The target is pyridoxamine 5'-phosphate oxidase from Clavibacter, or possibly one domain of it. The site is mainly a helical stretch bearing both charged and hydrophobic side chains, bordered by strands and loops.

Target sequence: MTREGSTEYLTPEQCLALLRQRSVGRMAFVADGRIELFPVDYAVVAGAIRIHNSGGTKQAAFDRGQDVVFEVDEPGPIETWSVVVRGVARLVPDGAPAAPRLAPASTDLGRSHRVEIARVVMTGRLFGAPQHPVPVAPVHPVA

The binder is an antibody Fv with this starting sequence: VH: QVQLVQSGAEVKKPGASVKVSCKAFGYTFTDADIHWVRQAPGQGLEWVGWINPEDGETNYAQKFQGRVTMTRDTSISTAYMELSRLRSDDTAVYYCARVDELHLENEIWGQGTMVTVSS VL: DIQMTQSPSSVSASVGDRVTIACRASESILPFLNWYQQRPGKAPQLLIYAADELASGVPSRFSGSGSGTDFTLTINSLQPEDFATYYCQQFFLSSRTFGGGTKLEIK

The predicted pose of the binder on its target:
């Protein structure tokens, strides 16, 4: 870990350790020219991030691989961390190793719709808990 | 079979240098960092530093800055730790360990190399 | 550097006992703490990584807990092979530090 001002950058080892401590994150990608963002359940399996949507969302858009950004954070009383993962998400093949910390897969007509993010590049940040008042910013009209 | 095999015991005089080797077997040498840890007789473990065999990047404990050099030769899958200006309190067993930053649970240690520094 | 303080420095126990070993960091290290087991004359072995995850092949009688500054290693139902020295190690900073060790001896 390196320090820069009040922000410290985490190693890949530290990023994975933090990801294993949580089970819910956010996944974003572009579909039809729009940015999509989903809360997702996840687990770390063999160095990859395994995801399923607890709401039954179909993942058919991932058949050929989809560029995604995945994020998990945890505010704390002294420090806050965030891990941003960039990679390629695709449907998990039948017979892939189980994800023991995820709920049983919701199958769509006997098919798995779990997603795996592979070839990940992780950026982890650790910073002290800010003591700034949350400013009440006015909403400015678009000119 | 994954293993790390270290060079044999060394006896050195104060002021000399020692170079310990750590040869990797059974995995792709450049896939994981090599850490060096020492243990004086009857004492606890002390981290010395690590080397990334892929690019040769190193990180040393502050106590050893200026006296330790870690290198590797990827053609023979071997890491090295050299400690200079030896003192009697450098007498210890020196271990190498493979640490895979993506699979933390799979850590392999060498058998250790005794380095004795005596006048 | 981050100082790692282990307690107790030694403990005597019998086969079948439950033992708890403490490790305290001088500042928060989140869950970035490993536990090692070392038998006399042997290399250390990783036992628990990132506070609470068992290393490969480690029996379930071992468990770890904690985050921040206070961490514990628990051994339920001690076995003869568990009599060893145990070390914690932080990997929060790029330079790592070990605790001073806790020697677990047969009573």
């Amino acid at each position: 870990m390196t320090r820069e001002g009040s922000t410290e950058y985490l190693t890949p080892e530290q990023c994975l350790a933090l990801l294993r401590q949580r089970s819910v994150g956010r996944m974003a990608f572009v579909a039809d020219g729009r940015i999509e963002l989903f809360p997702v359940d996840y687990a770390v399996v063999a160095g990859a991030i395994r995801i399923h949507n607890s709401g039954g969302t179909k993942q058919a858009a991932f058949d050929r691989g989809q560029d995604v950004v995945f994020e998990v954070d945890e505010p704390g009383p002294i420090e806050t961390w965030s891990v941003v993962v960039r990679g390629v998400a695709r449907l998990v093949p039948d017979g892939a190793p189980a994800a023991p910390r995820l709920a049983p897969a919701s199958t769509d007509l006997g098919r798995s719709h779990r997603v795996e993010i592979a070839r990940v590049v992780m950026t982890g940040r650790l910073f002290g808990a800010p003591q700034h008042p949350v400013p009440v910013a006015p909403v400015h009209p678009v000119a | 079979q994954v293993q790390l095999v270290q060079s044999g015991a060394e006896v050195k005089k104060p002021g000399a240098s020692v170079k310990v080797s750590c040869k990797a077997f059974g995995y792709t040498f450049t896939d994981a960092d090599i850490h060096w840890v020492r243990q004086a007789p009857g004492q606890g473990l002390e981290w010395v530093g690590w080397i990334n065999p892929e690019d040769g990047e190193t990180n040393y404990a502050q106590k050893f800055q200026g006296r330790v050099t870690m290198t590797r030769d990827t053609s023979i899958s071997t890491a090295y730790m050299e400690l200079s200006r030896l003192r009697s309190d450098d007498t210890a067993v020196y271990y190498c360990a493979r640490v895979d930053e993506l699979h933390l649970e799979n850590e392999i240690w060498g058998q250790g190399t005794m380095v004795t520094v005596s006048s | 550097d981050i100082q790692m303080t282990q307690s107790p420095s030694s403990v005597s126990a019998s086969v079948g006992d439950r033992v708890t070993i403490a490790c305290r960091a001088s500042e928060s290290i989140l869950p970035f703490l490993n536990w090692y087991q070392q038998r006399p004359g042997k290399a250390p072995q990783l036992l628990i990584y990132a506070a609470d995850e068992l290393a490969s092949g480690v029996p379930s009688r071992f468990s770890g807990s904690g985050s921040g500054t206070d961490f514990t290693l628990t051994i339920n139902s001690l076995q003869p092979e568990d009599f060893a020295t145990y070390y914690c190690q932080q990997f929060f900073l790029s330079s790592r530090t070990f605790g001073g060790g806790t020697k677990l001896e047969i009573k």

Binder residues are labelled heavy or light, and numbering is sequential along each chain. Nothing here has been tested in an assay, so all structures and effects on binding are a model's predictions. Each mutant is compared with the reference, the best design so far.

## Mutant 1

Q: What does light Glu53 to Asn, in CDR-L2, do?

A: The modelled interaction is about the same, so the reference stays. Light Glu53 has no steady target contact to lose, and the mutant cannot be placed reliably enough to tell what Asn does.

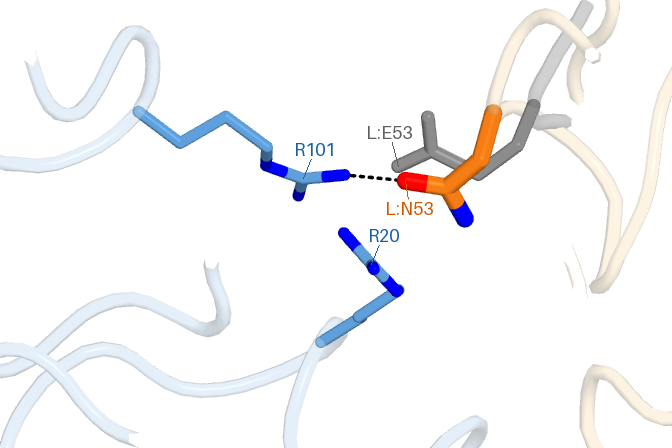
Light Glu53 to Asn, with the old side chain gray, the new one orange, and target Arg20 and Arg101 blue. Throughout, dashed lines are the polar contacts of just the one model drawn; the text goes by what most predictions agree on, which may be fewer bonds.

## Mutant 2

Q: How does heavy His103 to Asp, in CDR-H3, fare?

A: It is predicted to destabilize the complex and is dropped. Heavy His103 only grazes target Ala46 and Gly47. A negative charge may be unwelcome beside their backbone carbonyls, but the mutant's placement is uncertain.

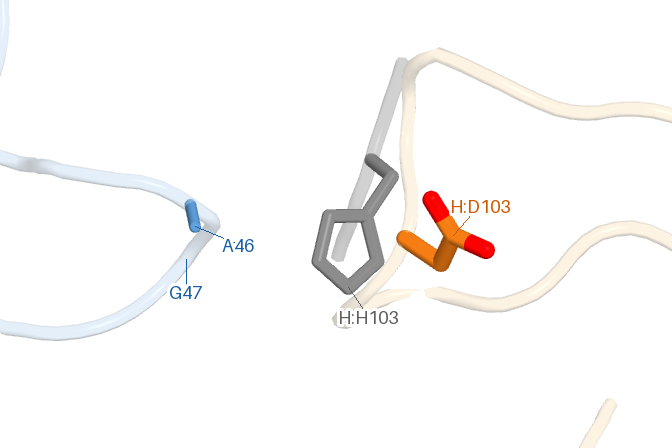
Heavy His103 to Asp, with target Ala46 and Gly47.

## Mutant 3

Q: What follows from heavy Glu101 to Gln, in CDR-H3?

A: The modelled interaction gets stronger, and this mutant becomes the reference. Both side chains rest against target Pro12 and Glu13. Gln has nearly the shape of Glu without its charge, so it probably keeps the fit while easing repulsion from target Glu13.

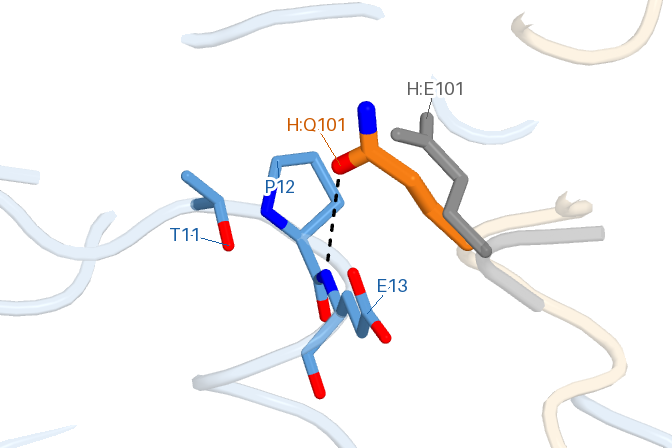
Heavy Glu101 to Gln, with target Thr11, Pro12 and Glu13.

## Mutant 4

Q: What is the effect of light Phe92 to Arg, in CDR-L3?

A: It is predicted to stabilize the complex and is carried forward. Phe lies against target Arg3 and Leu126, whereas Arg forms salt bridges with target Glu8 and Glu79. The backbone hydrogen bond to target Gln14 survives, and heavy Leu104 gains contact with target Leu16. Matching an acidic patch with a positive charge is the likely benefit.

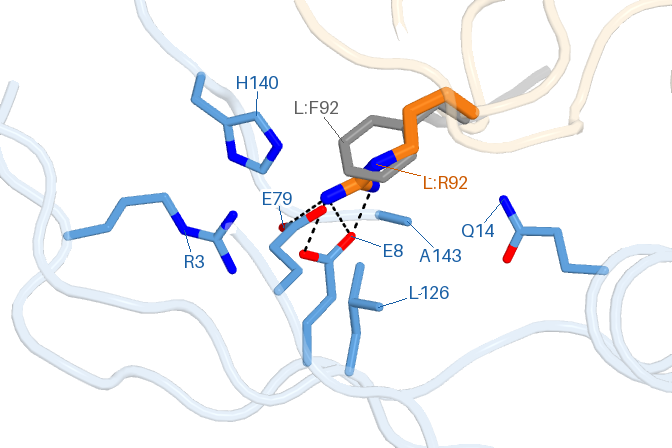
Light Phe92 to Arg, with target residues including Arg3, Glu8, Gln14, Glu79 and Leu126.

## Mutant 5

Q: What happens with light Phe91 to Ser, in CDR-L3?

A: The modelled interaction gets much weaker, so Phe stays. Its ring covers target Glu13, Gln14 and Ala17. Ser keeps the backbone hydrogen bond to target Gln14 and adds a hydrogen bond to Glu13, but gives up that packing. Contacts shift elsewhere too: light Glu53 gains a salt bridge to target Arg20, while heavy His103 and Leu104 lose some packing. The new polar contacts apparently cannot replace the ring's broad surface.

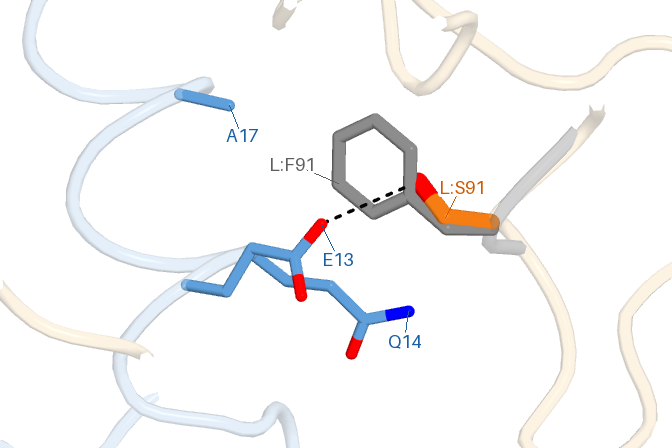
Light Phe91 to Ser, with target Glu13, Gln14 and Ala17.

## Mutant 6

Q: How does heavy Gln101 to Leu compare with the reference?

A: It is predicted to destabilize the complex and is set aside. Leu still touches target Pro12 and Glu13, but heavy His103 loses its hydrogen bond to the backbone of target Ala46, and heavy Leu104 leaves target Leu16. Heavy Leu102 instead engages target Gly47. Taken with the Glu result, this suggests that heavy position 101 suits a polar but uncharged side chain.

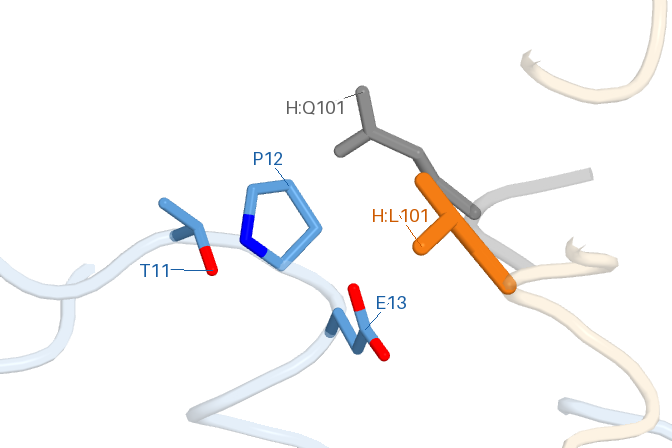
Heavy Gln101 to Leu, with target Thr11, Pro12 and Glu13.

## Mutant 7

Q: What do light Glu27 to His, in CDR-L1, and light Arg92 to Asn do together?

A: The modelled interaction gets far weaker, and neither is kept. Light Glu27 has no steady contact in the reference, while light Arg92 pairs with target Glu8 and Glu79. Losing that pairing is a plausible cause, but the mutations are not separated and the mutant's binding geometry is unresolved.

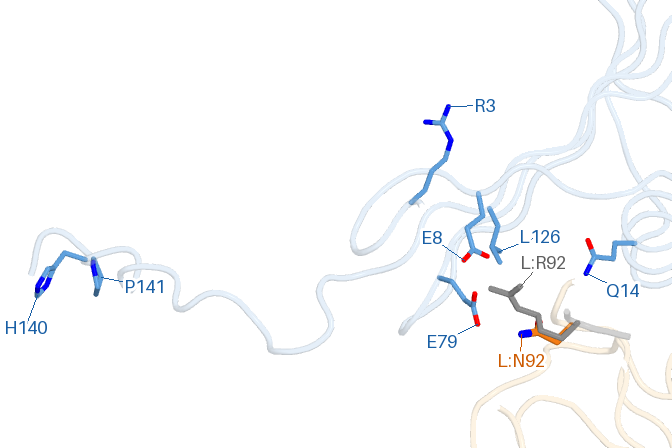
Light Arg92 to Asn, with target residues including Glu8, Gln14 and Glu79.

## Mutant 8

Q: What comes of light Pro31 to Arg, in CDR-L1?

A: Predicted stability is essentially unchanged, and Pro stays. Pro sits against target Leu18 and Gln21, while Arg touches only Gln21 and hydrogen bonds to it. The added bond may offset the lost hydrophobic contact.

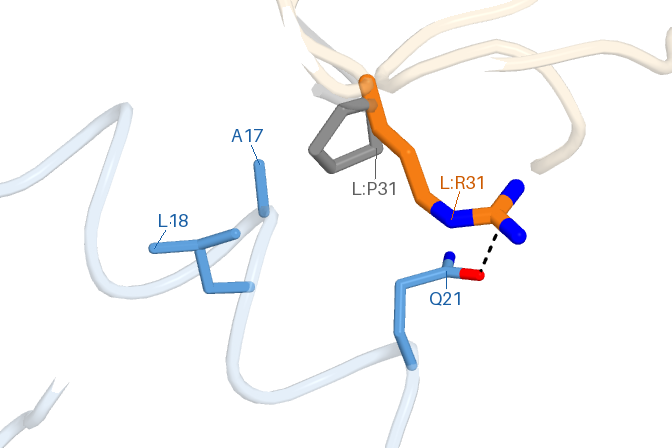
Light Pro31 to Arg, with target Ala17, Leu18 and Gln21.

## Mutant 9

Q: How does the complex respond to light Phe32 to Glu, in CDR-L1?

A: The mutation is predicted to destabilize it greatly and is dropped. Phe nestles against target Gln14, Ala17 and Leu18. The mutant has no dependable structure, but a carboxylate would probably be costly to bury against this largely nonpolar part of the helix.

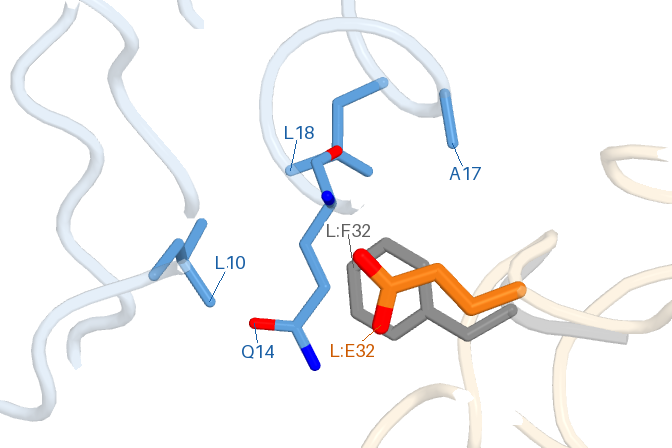
Light Phe32 to Glu, overlaid on the reference pose, with target Leu10, Gln14, Ala17 and Leu18.

## Mutant 10

Q: What does heavy His103 to Phe do?

A: The modelled interaction gets weaker, so His remains. Both rings touch target Ala46, but only His hydrogen bonds to its backbone. Heavy Leu104 also loses contact with target Leu16. Since Asp fares poorly too, a side chain able to donate a hydrogen bond may be preferred here.

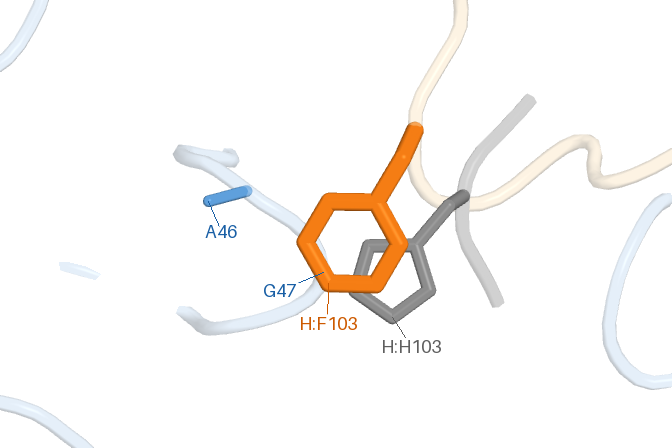
Heavy His103 to Phe, with target Ala46 and Gly47.

## Mutant 11

Q: How does heavy Leu104 to Pro, in CDR-H3, fare?

A: It is predicted to stabilize the complex and joins the reference. Leu lies against target Glu13, Leu16 and Ala17, whereas Pro merely brushes Glu13 and Arg20. However, heavy Gln101 and light Tyr49 gain hydrogen bonds to the backbone of target Glu13, with Tyr49 giving up its bond to target Arg20. Pro restricts the backbone and may hold the loop in a shape that positions its neighbours better.

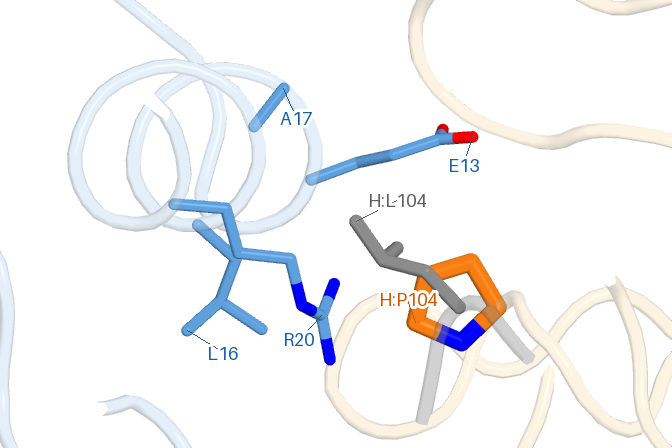
Heavy Leu104 to Pro, with target Glu13, Leu16, Ala17 and Arg20.

## Mutant 12

Q: What is the effect of light Arg92 to Trp?

A: The modelled interaction gets much weaker, and Arg stays. Trp keeps the backbone hydrogen bond to target Gln14 and leans on target Leu126, but loses the salt bridge to target Glu8. As with Phe, aromatic packing seems a poor substitute for positive charge here.

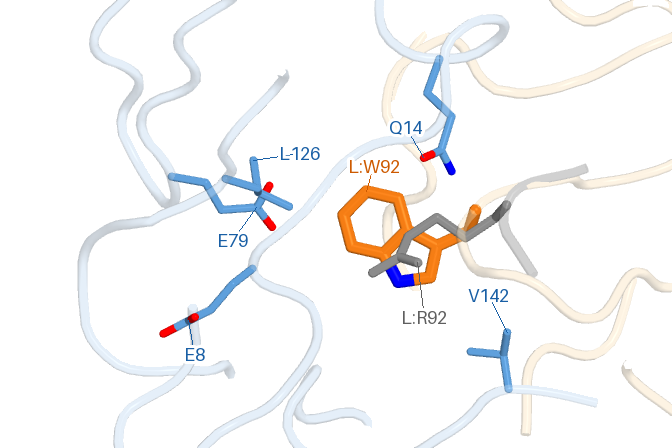
Light Arg92 to Trp, with target Glu8, Gln14, Glu79, Leu126 and Val142.

## Mutant 13

Q: What happens when light Glu53 to Asn is combined with light Leu93 to Ser, in CDR-L3?

A: The pair is predicted to stabilize the complex, and both are carried forward. In this reference, light Glu53 touches target Arg20 and forms a salt bridge with target Arg101, while Asn only skims Arg20. Light Leu93 grazes target Gln14, and Ser has no steady contact. Heavy Glu105 also loses its salt bridge to target Arg20, and light Tyr49 leaves target Glu13.

These losses do not explain the gain. Light Asn53 alone makes little difference in mutant 1, but that background differs, so neither mutation can take the credit.

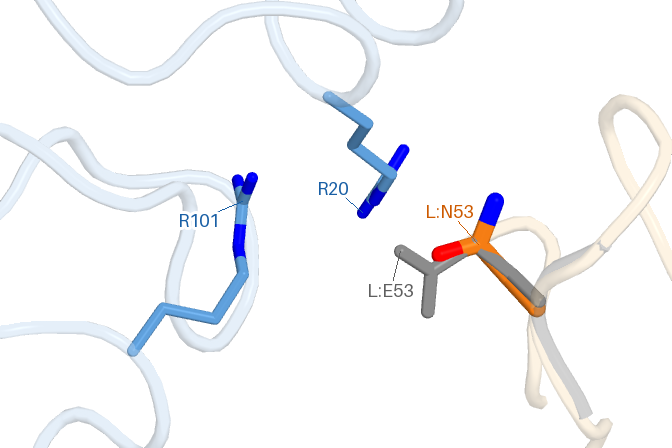
Light Glu53 to Asn, with target Arg20 and Arg101.

## Mutant 14

Q: What follows from light Tyr49 to Asp, in the framework?

A: The modelled interaction holds about level, and Tyr is retained. Tyr rests on target Arg20, whereas Asp brings a like charge close to target Glu13. Packing is both gained and lost elsewhere, and the contacts do not show clearly why this is tolerated.

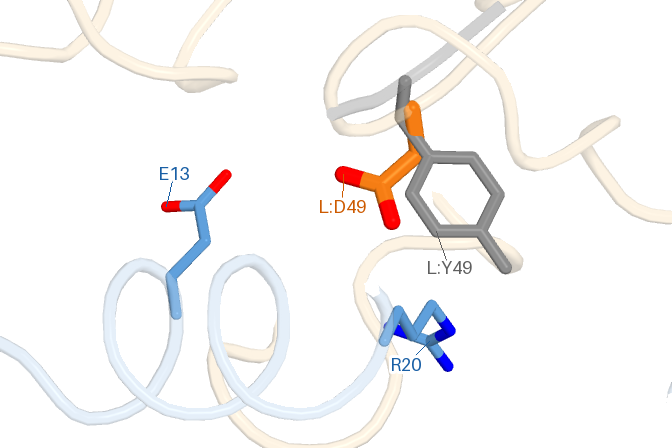
Light Tyr49 to Asp, with target Glu13 and Arg20.

## Mutant 15

Q: How does light Pro31 to Tyr compare with the reference?

A: Predicted stability is much the same, so the reference stands. Tyr keeps contact with target Gln21 but not Leu18, and light Tyr49 regains a hydrogen bond to target Arg20. Together with the Arg result, this suggests a permissive position.

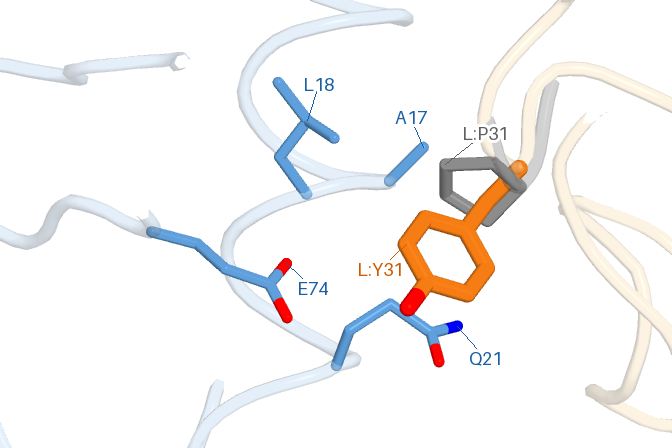
Light Pro31 to Tyr, with target Ala17, Leu18, Gln21 and Glu74.

## Mutant 16

Q: What does heavy Asn106 to Gly, in CDR-H3, do?

A: It leaves the modelled interaction about as strong and is not adopted. Neither residue makes steady contact with the target, which probably explains the lack of effect.

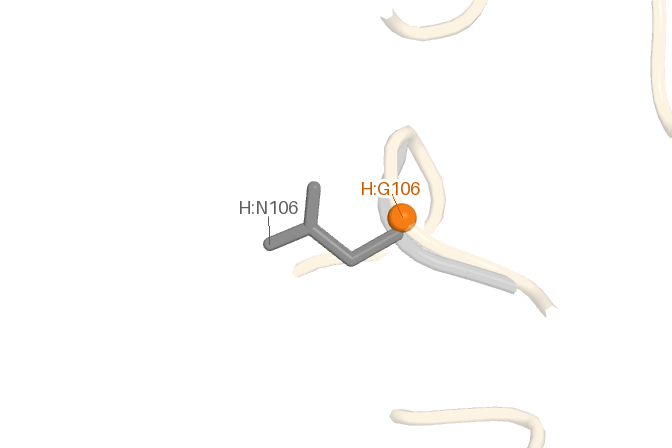
Heavy Asn106 to Gly, with no target residue close enough to be drawn.

## What the predictions favor

The best design is mutant 13, which carries heavy Glu101 to Gln, heavy Leu104 to Pro, light Glu53 to Asn, light Phe92 to Arg and light Leu93 to Ser. Its modelled interaction is far stronger than that of the starting design, and its interface is confidently predicted.

Final sequence: VH: QVQLVQSGAEVKKPGASVKVSCKAFGYTFTDADIHWVRQAPGQGLEWVGWINPEDGETNYAQKFQGRVTMTRDTSISTAYMELSRLRSDDTAVYYCARVDQLHPENEIWGQGTMVTVSS VL: DIQMTQSPSSVSASVGDRVTIACRASESILPFLNWYQQRPGKAPQLLIYAADNLASGVPSRFSGSGSGTDFTLTINSLQPEDFATYYCQQFRSSSRTFGGGTKLEIK

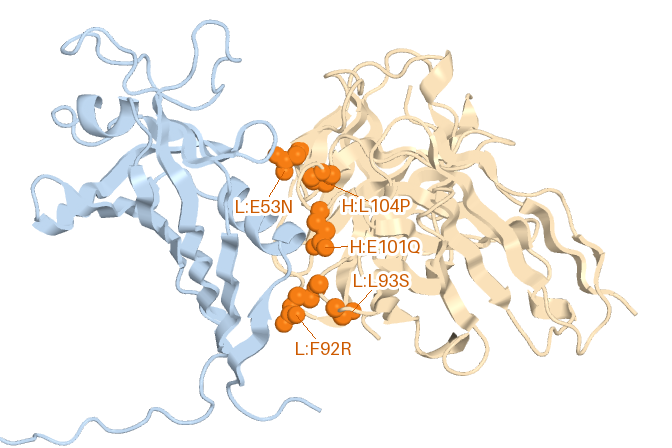
The final complex, with the target pale blue, the binder pale orange and side chains that differ from the start as orange spheres.

The predictions favor aromatic rings at light 32 and 91, covering the target helix from Glu13 to Leu18. Beside them, they favor positive charge: light Arg92 pairs with target Glu8 and Glu79, and light Arg96, which is not varied, pairs with target Glu13. In CDR-H3, they favor uncharged, polar Gln at heavy 101 against target Pro12 and Glu13, His at heavy 103 beside target Ala46, and Pro at heavy 104. Light Asn53 and Ser93 are favored as a pair, while light 31, light 49 and heavy 106 tolerate the replacements tried.

The predictions argue against trading the central rings for small polar or acidic side chains, removing the positive charge at light 92, and placing acidic or purely hydrophobic side chains at heavy 101 or 103.